Side-chain replacements in a minibinder against an ovostatin-like protein

The target was an ovostatin-like protein from Archelosauria, possibly a single domain of it, with this sequence: TTLRYNILLPNKTSGFSLSVQTANASCADSFRAKFDIILSTSYAGKRNISNMAIIDVKMLSGFVPVSSSLQKLREDQKVMLVETKQNHILFYLESVSRKTISFSFSVEQDLPVSNIKPASVLIYDYYETDEHAVAEYKSLCNEAAPESIE

The binder started from this sequence: SERERELREVARLRREFERGLRDAQRFLREHGAPAMFARYLDQDERHANDLFDRFPADERGEILLEDVREQVERMLDHFDLIKEEVLIRLRQ

Modelled complex:
Amino acid sequence: TTLRYNILLPNKTSGFSLSVQTANASCADSFRAKFDIILSTSYAGKRNISNMAIIDVKMLSGFVPVSSSLQKLREDQKVMLVETKQNHILFYLESVSRKTISFSFSVEQDLPVSNIKPASVLIYDYYETDEHAVAEYKSLCNEAAPESIE
Amino acid sequence: SERERELREVARLRREFERGLRDAQRFLREHGAPAMFARYLDQDERHANDLFDRFPADERGEILLEDVREQVERMLDHFDLIKEEVLIRLRQ
Repeated sequence: TTLRYNILLPNKTSGFSLSVQTANASCADSFRAKFDIILSTSYAGKRNISNMAIIDVKMLSGFVPVSSSLQKLREDQKVMLVETKQNHILFYLESVSRKTISFSFSVEQDLPVSNIKPASVLIYDYYETDEHAVAEYKSLCNEAAPESIE
Repeated sequence: SERERELREVARLRREFERGLRDAQRFLREHGAPAMFARYLDQDERHANDLFDRFPADERGEILLEDVREQVERMLDHFDLIKEEVLIRLRQ
């Protein structure tokens, strides 16, 4: 796993607003839990508009992105490019303005279902990395740990 | 002098960046990439040129050579990501 794009987290300066919502859960099959992640952001930092911004989504343990949902983002021109790394998905945005932009993708659980901890999402300006924001999301299907272990 | 060495290194980094940029631009043309990808390269070029121009004029030493090196490395990595994204879209 390479994290060279996520090197600065300690300062308090933020130029971005970031919210992460989850929706449209399918939890009937605990081995194939699926839901949507909705990312929303706006920029109100030092400039009128941000430089290129990266949204770095850490995957929940046991979850992978649904490839067709990422392809739809490309087809709909919602993102500049998508970089998939081990346990992270990076969405590149050409710029972020005062207007809130939103897009979504789907995630699906491989195995197994357990009490999965929340995962972080980070947005930062590619050239001015002190402008950033952090949010978290958790599984919509994290109702209970597996009931029996033998 | 040490400053003279630093200026030579920044000049080297500028040439490395320009070579990478030209290669990426050629790649976009050869693959008929959508125009938005050229805009991504233009953004990097503007930021890089601003940095390269400001370093020699930085009398207070506020821009470190290592910062310039790190930015060039990140931009060259970005060119590779753009090429990869173009290939992904062409396969669709």

All structures and effects on binding described here came from computer prediction, and none was measured in a laboratory.

The first trial changed the binder's glutamine 92 to asparagine, which was predicted to be harmless. Gln92, at the end of the chain, had rested against the target's Gln71, and the shorter amide only grazed it. That contact apparently mattered little, and the starting sequence remained the working design.

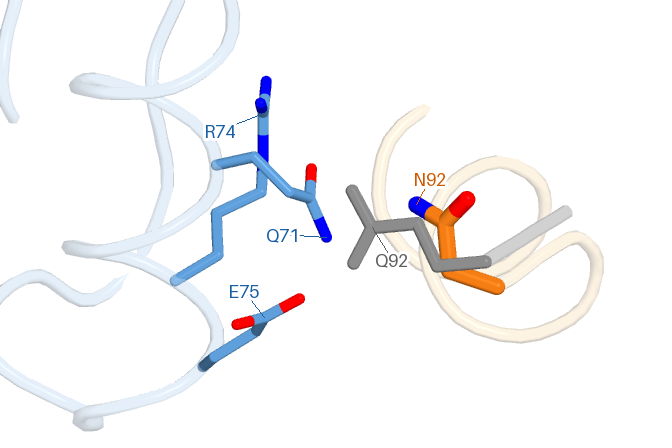
Glutamine 92 to asparagine near target Gln71, Arg74 and Glu75, with the old side chain gray, the new one orange and target residues blue. These views use one predicted model apiece and draw its polar contacts as dashes; the discussion ignores those that don't recur across predictions.

Changing glutamate 85 to lysine made predicted affinity decrease sharply. From the binder's third helix, Glu85 had formed a salt bridge with target Arg74 and leaned on target Leu81. The variant could not be placed reliably, plausibly because it set one positive charge against another.

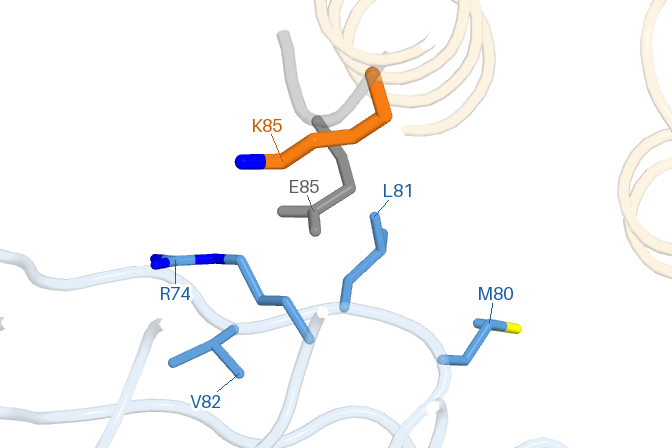
Glutamate 85 to lysine, beside target Arg74 and Leu81.

The next trial combined aspartate 44 to leucine with histidine 47 to proline, and it ranked far worse. In the binder's second helix, Asp44 had hydrogen-bonded to target Tyr127, while His47 lay against that ring and bonded to target Asn51. No dependable binding arrangement emerged. Neither new side chain could make those bonds, and proline may also have disrupted the helix.

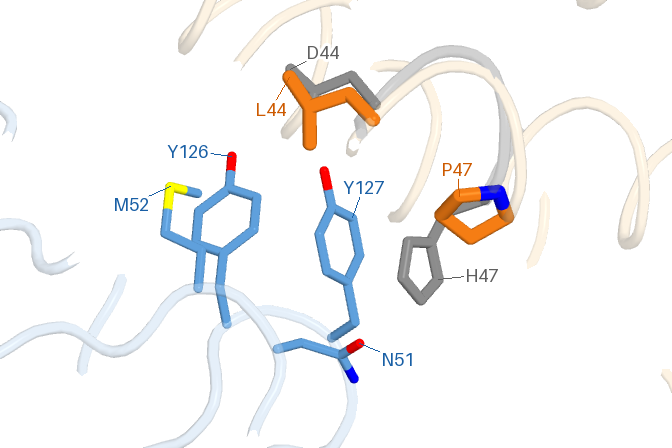
Aspartate 44 to leucine and histidine 47 to proline, overlaid on the earlier pose near target Asn51 and Tyr127.

At the same positions, aspartate 44 to tryptophan and histidine 47 to phenylalanine were together predicted to be harmful. The binder's placement was again uncertain. Large, mostly nonpolar rings may have been poor substitutes for the polar pair, though their separate effects were unknown.

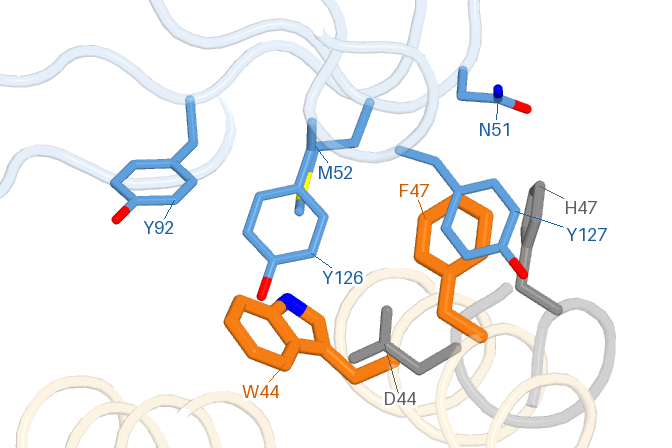
Aspartate 44 to tryptophan and histidine 47 to phenylalanine, near target Asn51, Tyr126 and Tyr127.

With glutamate 85 to tryptophan, the binder ranked far worse and had no well-defined position on the target. Like lysine, tryptophan removed the negative charge facing target Arg74, which suggested that the salt bridge was important.

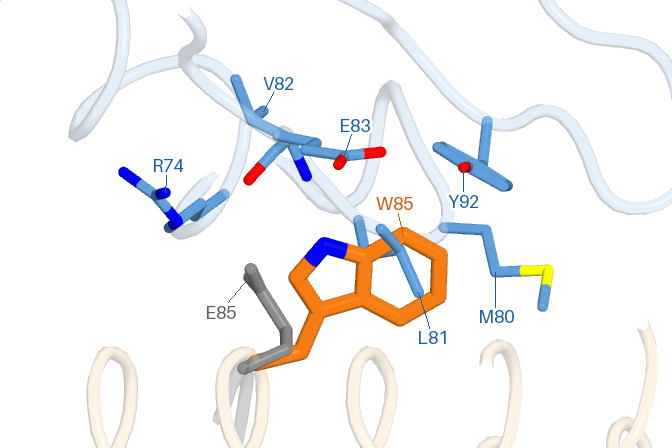
Glutamate 85 to tryptophan, overlaid on the earlier pose near target Arg74 and Leu81.

Methionine 36 to serine came with aspartate 44 to histidine, and predicted affinity increased. In the second helix, Met36 had lacked a steady partner, whereas Ser36 touched target Met80. His44 kept a hydrogen bond to target Tyr127, added another through its own backbone, and nestled against target Met52, Tyr126 and Tyr127. A compact ring able to both pack and hydrogen-bond plausibly suited this patch, although neither replacement was tested alone. Binder Ile88 and Arg89 lost their packing against target Arg74, but this variant became the working design.

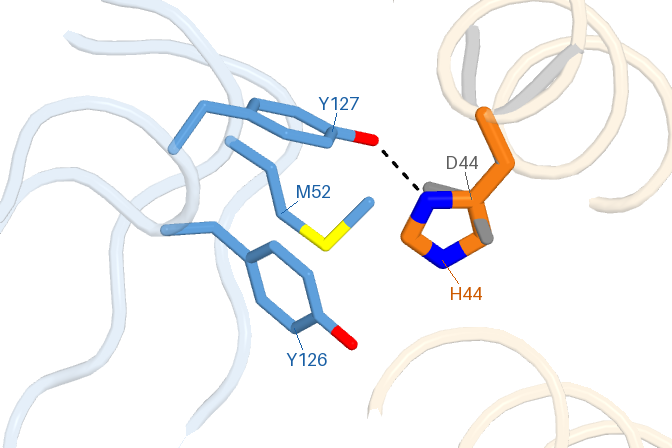
Aspartate 44 to histidine, among target Met52, Tyr126 and Tyr127.

On that background, histidine 78 to phenylalanine ranked worse. The new ring in the third helix kept histidine's contacts with target Met52 and Tyr92 and also reached target Met80 and Leu81. However, binder His44 lost its backbone hydrogen bond to Tyr127, so the extra packing may have come at the expense of the fit nearby.

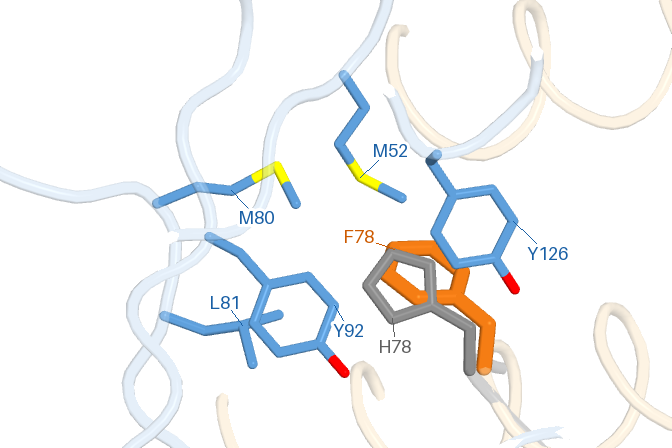
Histidine 78 to phenylalanine, with target Met52, Met80, Leu81 and Tyr92.

Changing glutamate 70 to alanine left predicted affinity about the same. Neither side chain at this third-helix position engaged the target steadily. New contacts near the binder's tail brought no clear benefit, and the replacement was not kept.

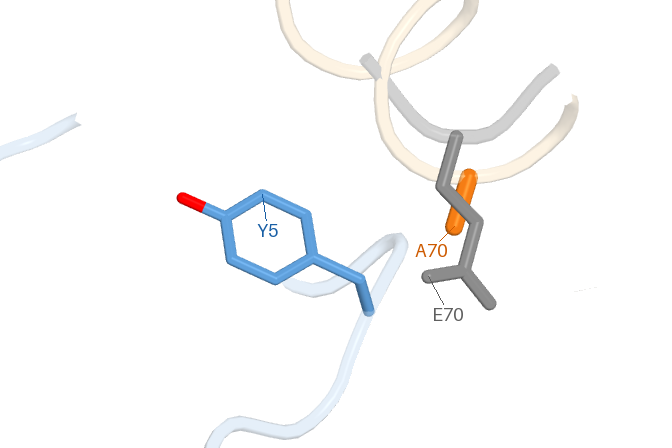
Glutamate 70 to alanine, with target Tyr5.

Leucine 90 to glutamate was likewise predicted to be harmless. This position, late in the third helix, had no lasting target contact before or after, which probably explained its tolerance of a charge. The working design kept its leucine.

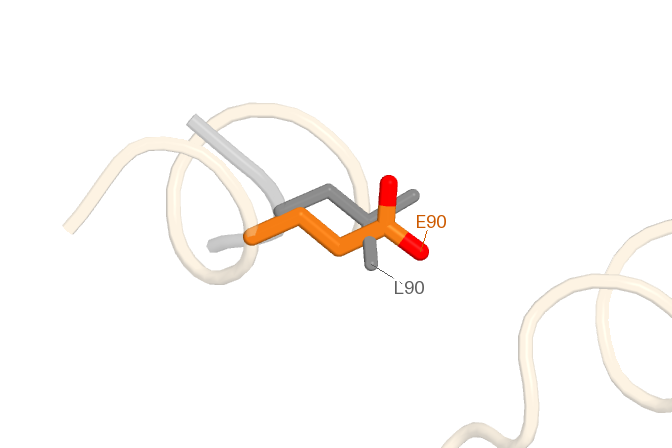
Leucine 90 to glutamate, with no target residue near enough to draw.

Next door, arginine 89 to glutamate caused a large decrease in predicted affinity. Arg89 had hydrogen-bonded to the backbone of target Met80. Glutamate found no stable partner, and binder Ser36 also lost touch with Met80. A carboxylate cannot donate a hydrogen bond as arginine does, which may have accounted for the loss.

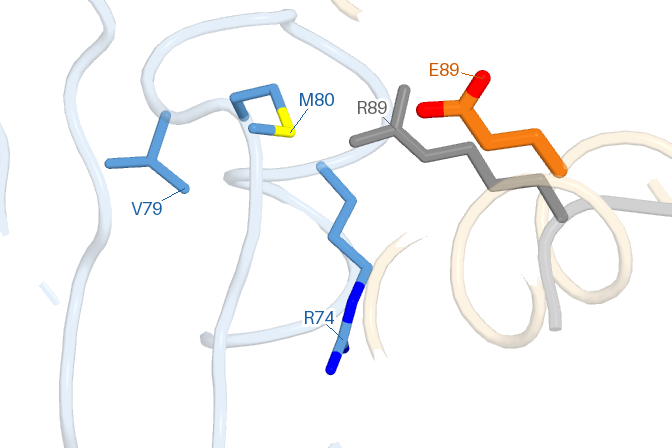
Arginine 89 to glutamate, near target Arg74, Val79 and Met80.

The trial of isoleucine 82 to arginine ranked far worse. Ile82, in the third helix, had only brushed target Leu81, yet the variant gave no trustworthy complex. So light a contact did not explain the result, though a long, charged side chain may have been hard to accommodate there.

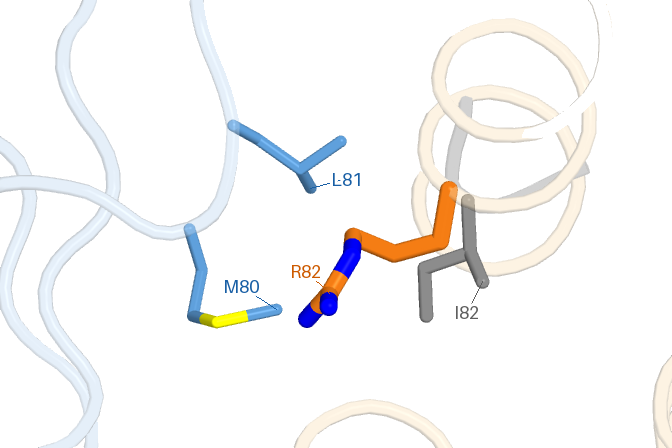
Isoleucine 82 to arginine, overlaid on the earlier pose beside target Met80 and Leu81.

Together, arginine 39 to tyrosine and methionine 75 to isoleucine were predicted to be harmful. In the second helix, Tyr39 still touched target Glu94 but lacked arginine's salt bridge to it. In the third, Met75 had pressed against target Tyr127, while the shorter, branched isoleucine scarcely reached Tyr126 and Tyr127. Either loss could have been responsible.

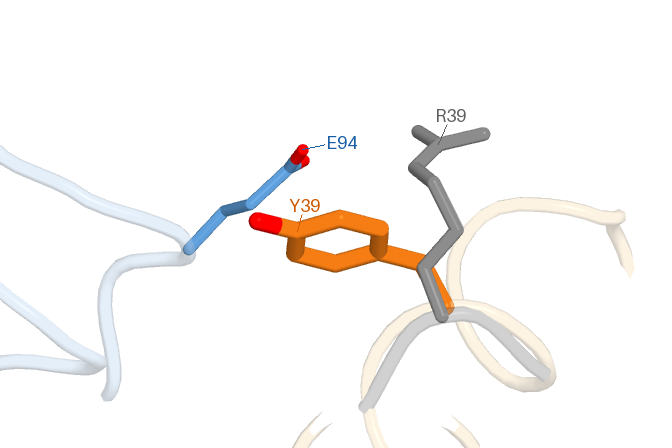
Arginine 39 to tyrosine, facing target Glu94.

Pairing aspartate 67 to asparagine with glutamate 85 to aspartate also decreased predicted affinity. Position 67 had no steady target contact in either form. Asp85 kept the salt bridge to target Arg74 but no longer packed against it, and the binder's own Arg74 lost its hydrogen bond to the backbone of target Tyr126. Glutamate's length may thus have mattered along with its charge, though the pairing left this unproven.

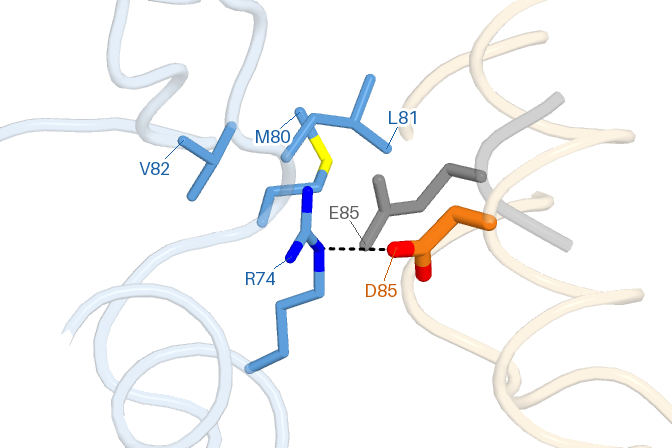
Glutamate 85 to aspartate, beside target Arg74 and Leu81.

Tyrosine 40 to phenylalanine, combined with arginine 74 to leucine, was predicted to be very harmful. In the second helix, Phe40 stayed against target Met52 and Met80 but gave up tyrosine's contact with Glu94. Binder Arg74 had held target Tyr126 through packing and hydrogen bonds, whereas leucine merely skimmed it and target Tyr5. Losing those bonds was a plausible cause, but it was not isolated.

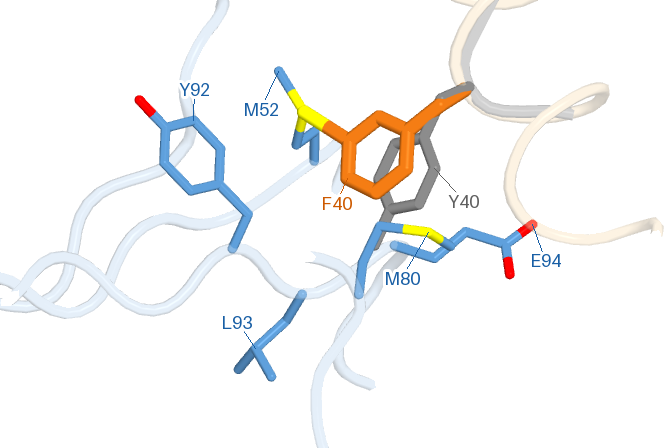
Tyrosine 40 to phenylalanine, near target Met52, Met80 and Glu94.

The binder's leucine 81 to glutamine ranked worse. Leucine, in the third helix, had lain against target Glu83. Glutamine kept that contact and added hydrogen bonds to target Glu83 and Tyr92, so the contacts alone did not explain the outcome. Perhaps the bonds did not repay the cost of taking an amide out of water.

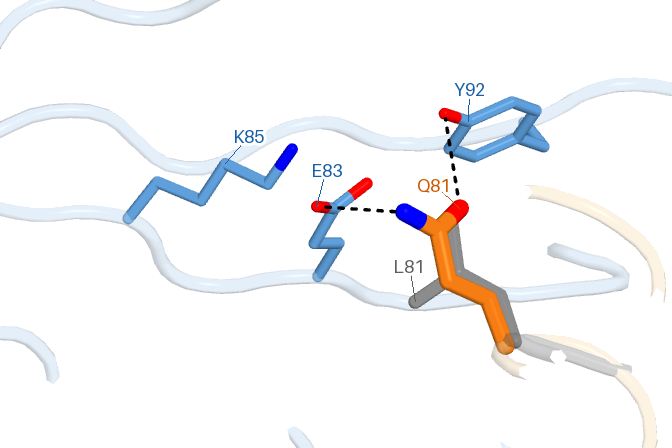
Leucine 81 to glutamine, with target Glu83, Lys85 and Tyr92.

With glutamine 43 to phenylalanine and glutamine 92 to glycine, predicted affinity decreased steeply, and the binder's placement became unreliable. From the second helix, Gln43 had hydrogen-bonded to the backbone of target Met52 and fitted against Met52 and Tyr127, while Gln92 hardly met target Gln71. That made the bulky, nonpolar ring at 43 the likelier cause.

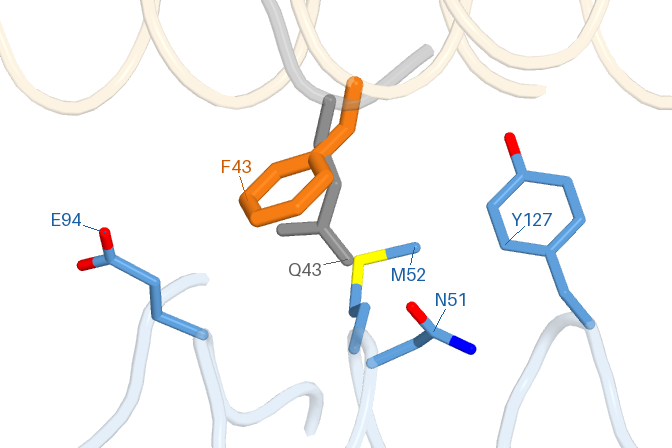
Glutamine 43 to phenylalanine, near target Met52 and Tyr127.

Changing tyrosine 40 to methionine ranked far better and gave a new working design. Met40 kept the packing against target Met52 and Met80 and dropped the contact with Glu94. Farther away, binder Ile88 and Arg89 settled against target Arg74 again, with Arg89 also hydrogen-bonding to its backbone. A flexible, nonpolar chain may have fitted the two methionines better than a rigid ring, letting the third helix seat more closely.

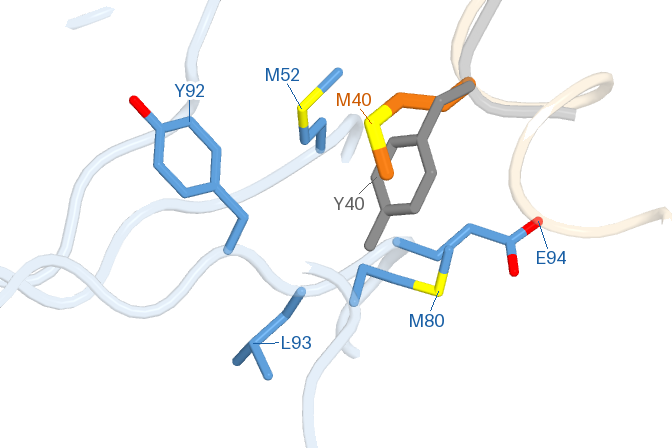
Tyrosine 40 to methionine, near target Met52, Met80 and Glu94.

That design was the best overall and ranked far better than the start. It carried methionine 36 to serine, tyrosine 40 to methionine and aspartate 44 to histidine: SERERELREVARLRREFERGLRDAQRFLREHGAPASFARMLDQHERHANDLFDRFPADERGEILLEDVREQVERMLDHFDLIKEEVLIRLRQ

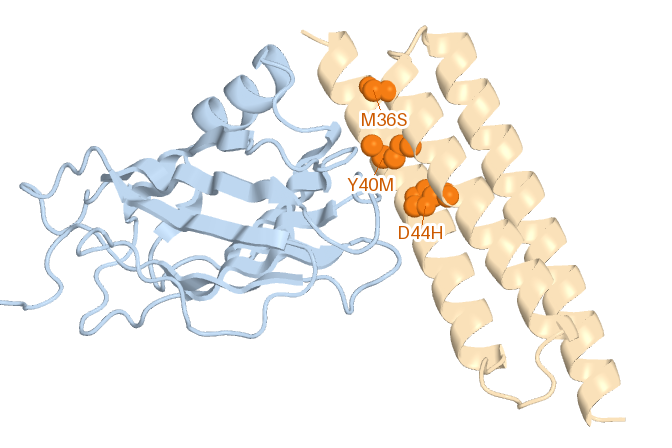
The whole final complex, with the target pale blue, the binder pale orange and side chains that differ from the start as orange spheres.

So what did this target want? Along the binder's second helix, the predictions favored flexible, nonpolar methionine at 40 against target Met52 and Met80, and, as a pair, serine at 36 and histidine at 44, the latter beside target Tyr126 and Tyr127. Binder Gln43, His47, Arg74 and Met75 also gathered around those tyrosines, and Arg39 paired with target Glu94, although these five were changed only in double replacements.

Along the third helix, the predictions favored glutamate at 85 opposite target Arg74, arginine at 89 to reach the target's backbone, histidine at 78, and nonpolar side chains at 81 and 82. Positions 70, 90 and 92 each tolerated a change. The things to avoid were reversing the charge at 85 or 89, putting arginine at 82, and trading hydrogen-bonding side chains around the target's tyrosines for nonpolar ones, even when that added packing.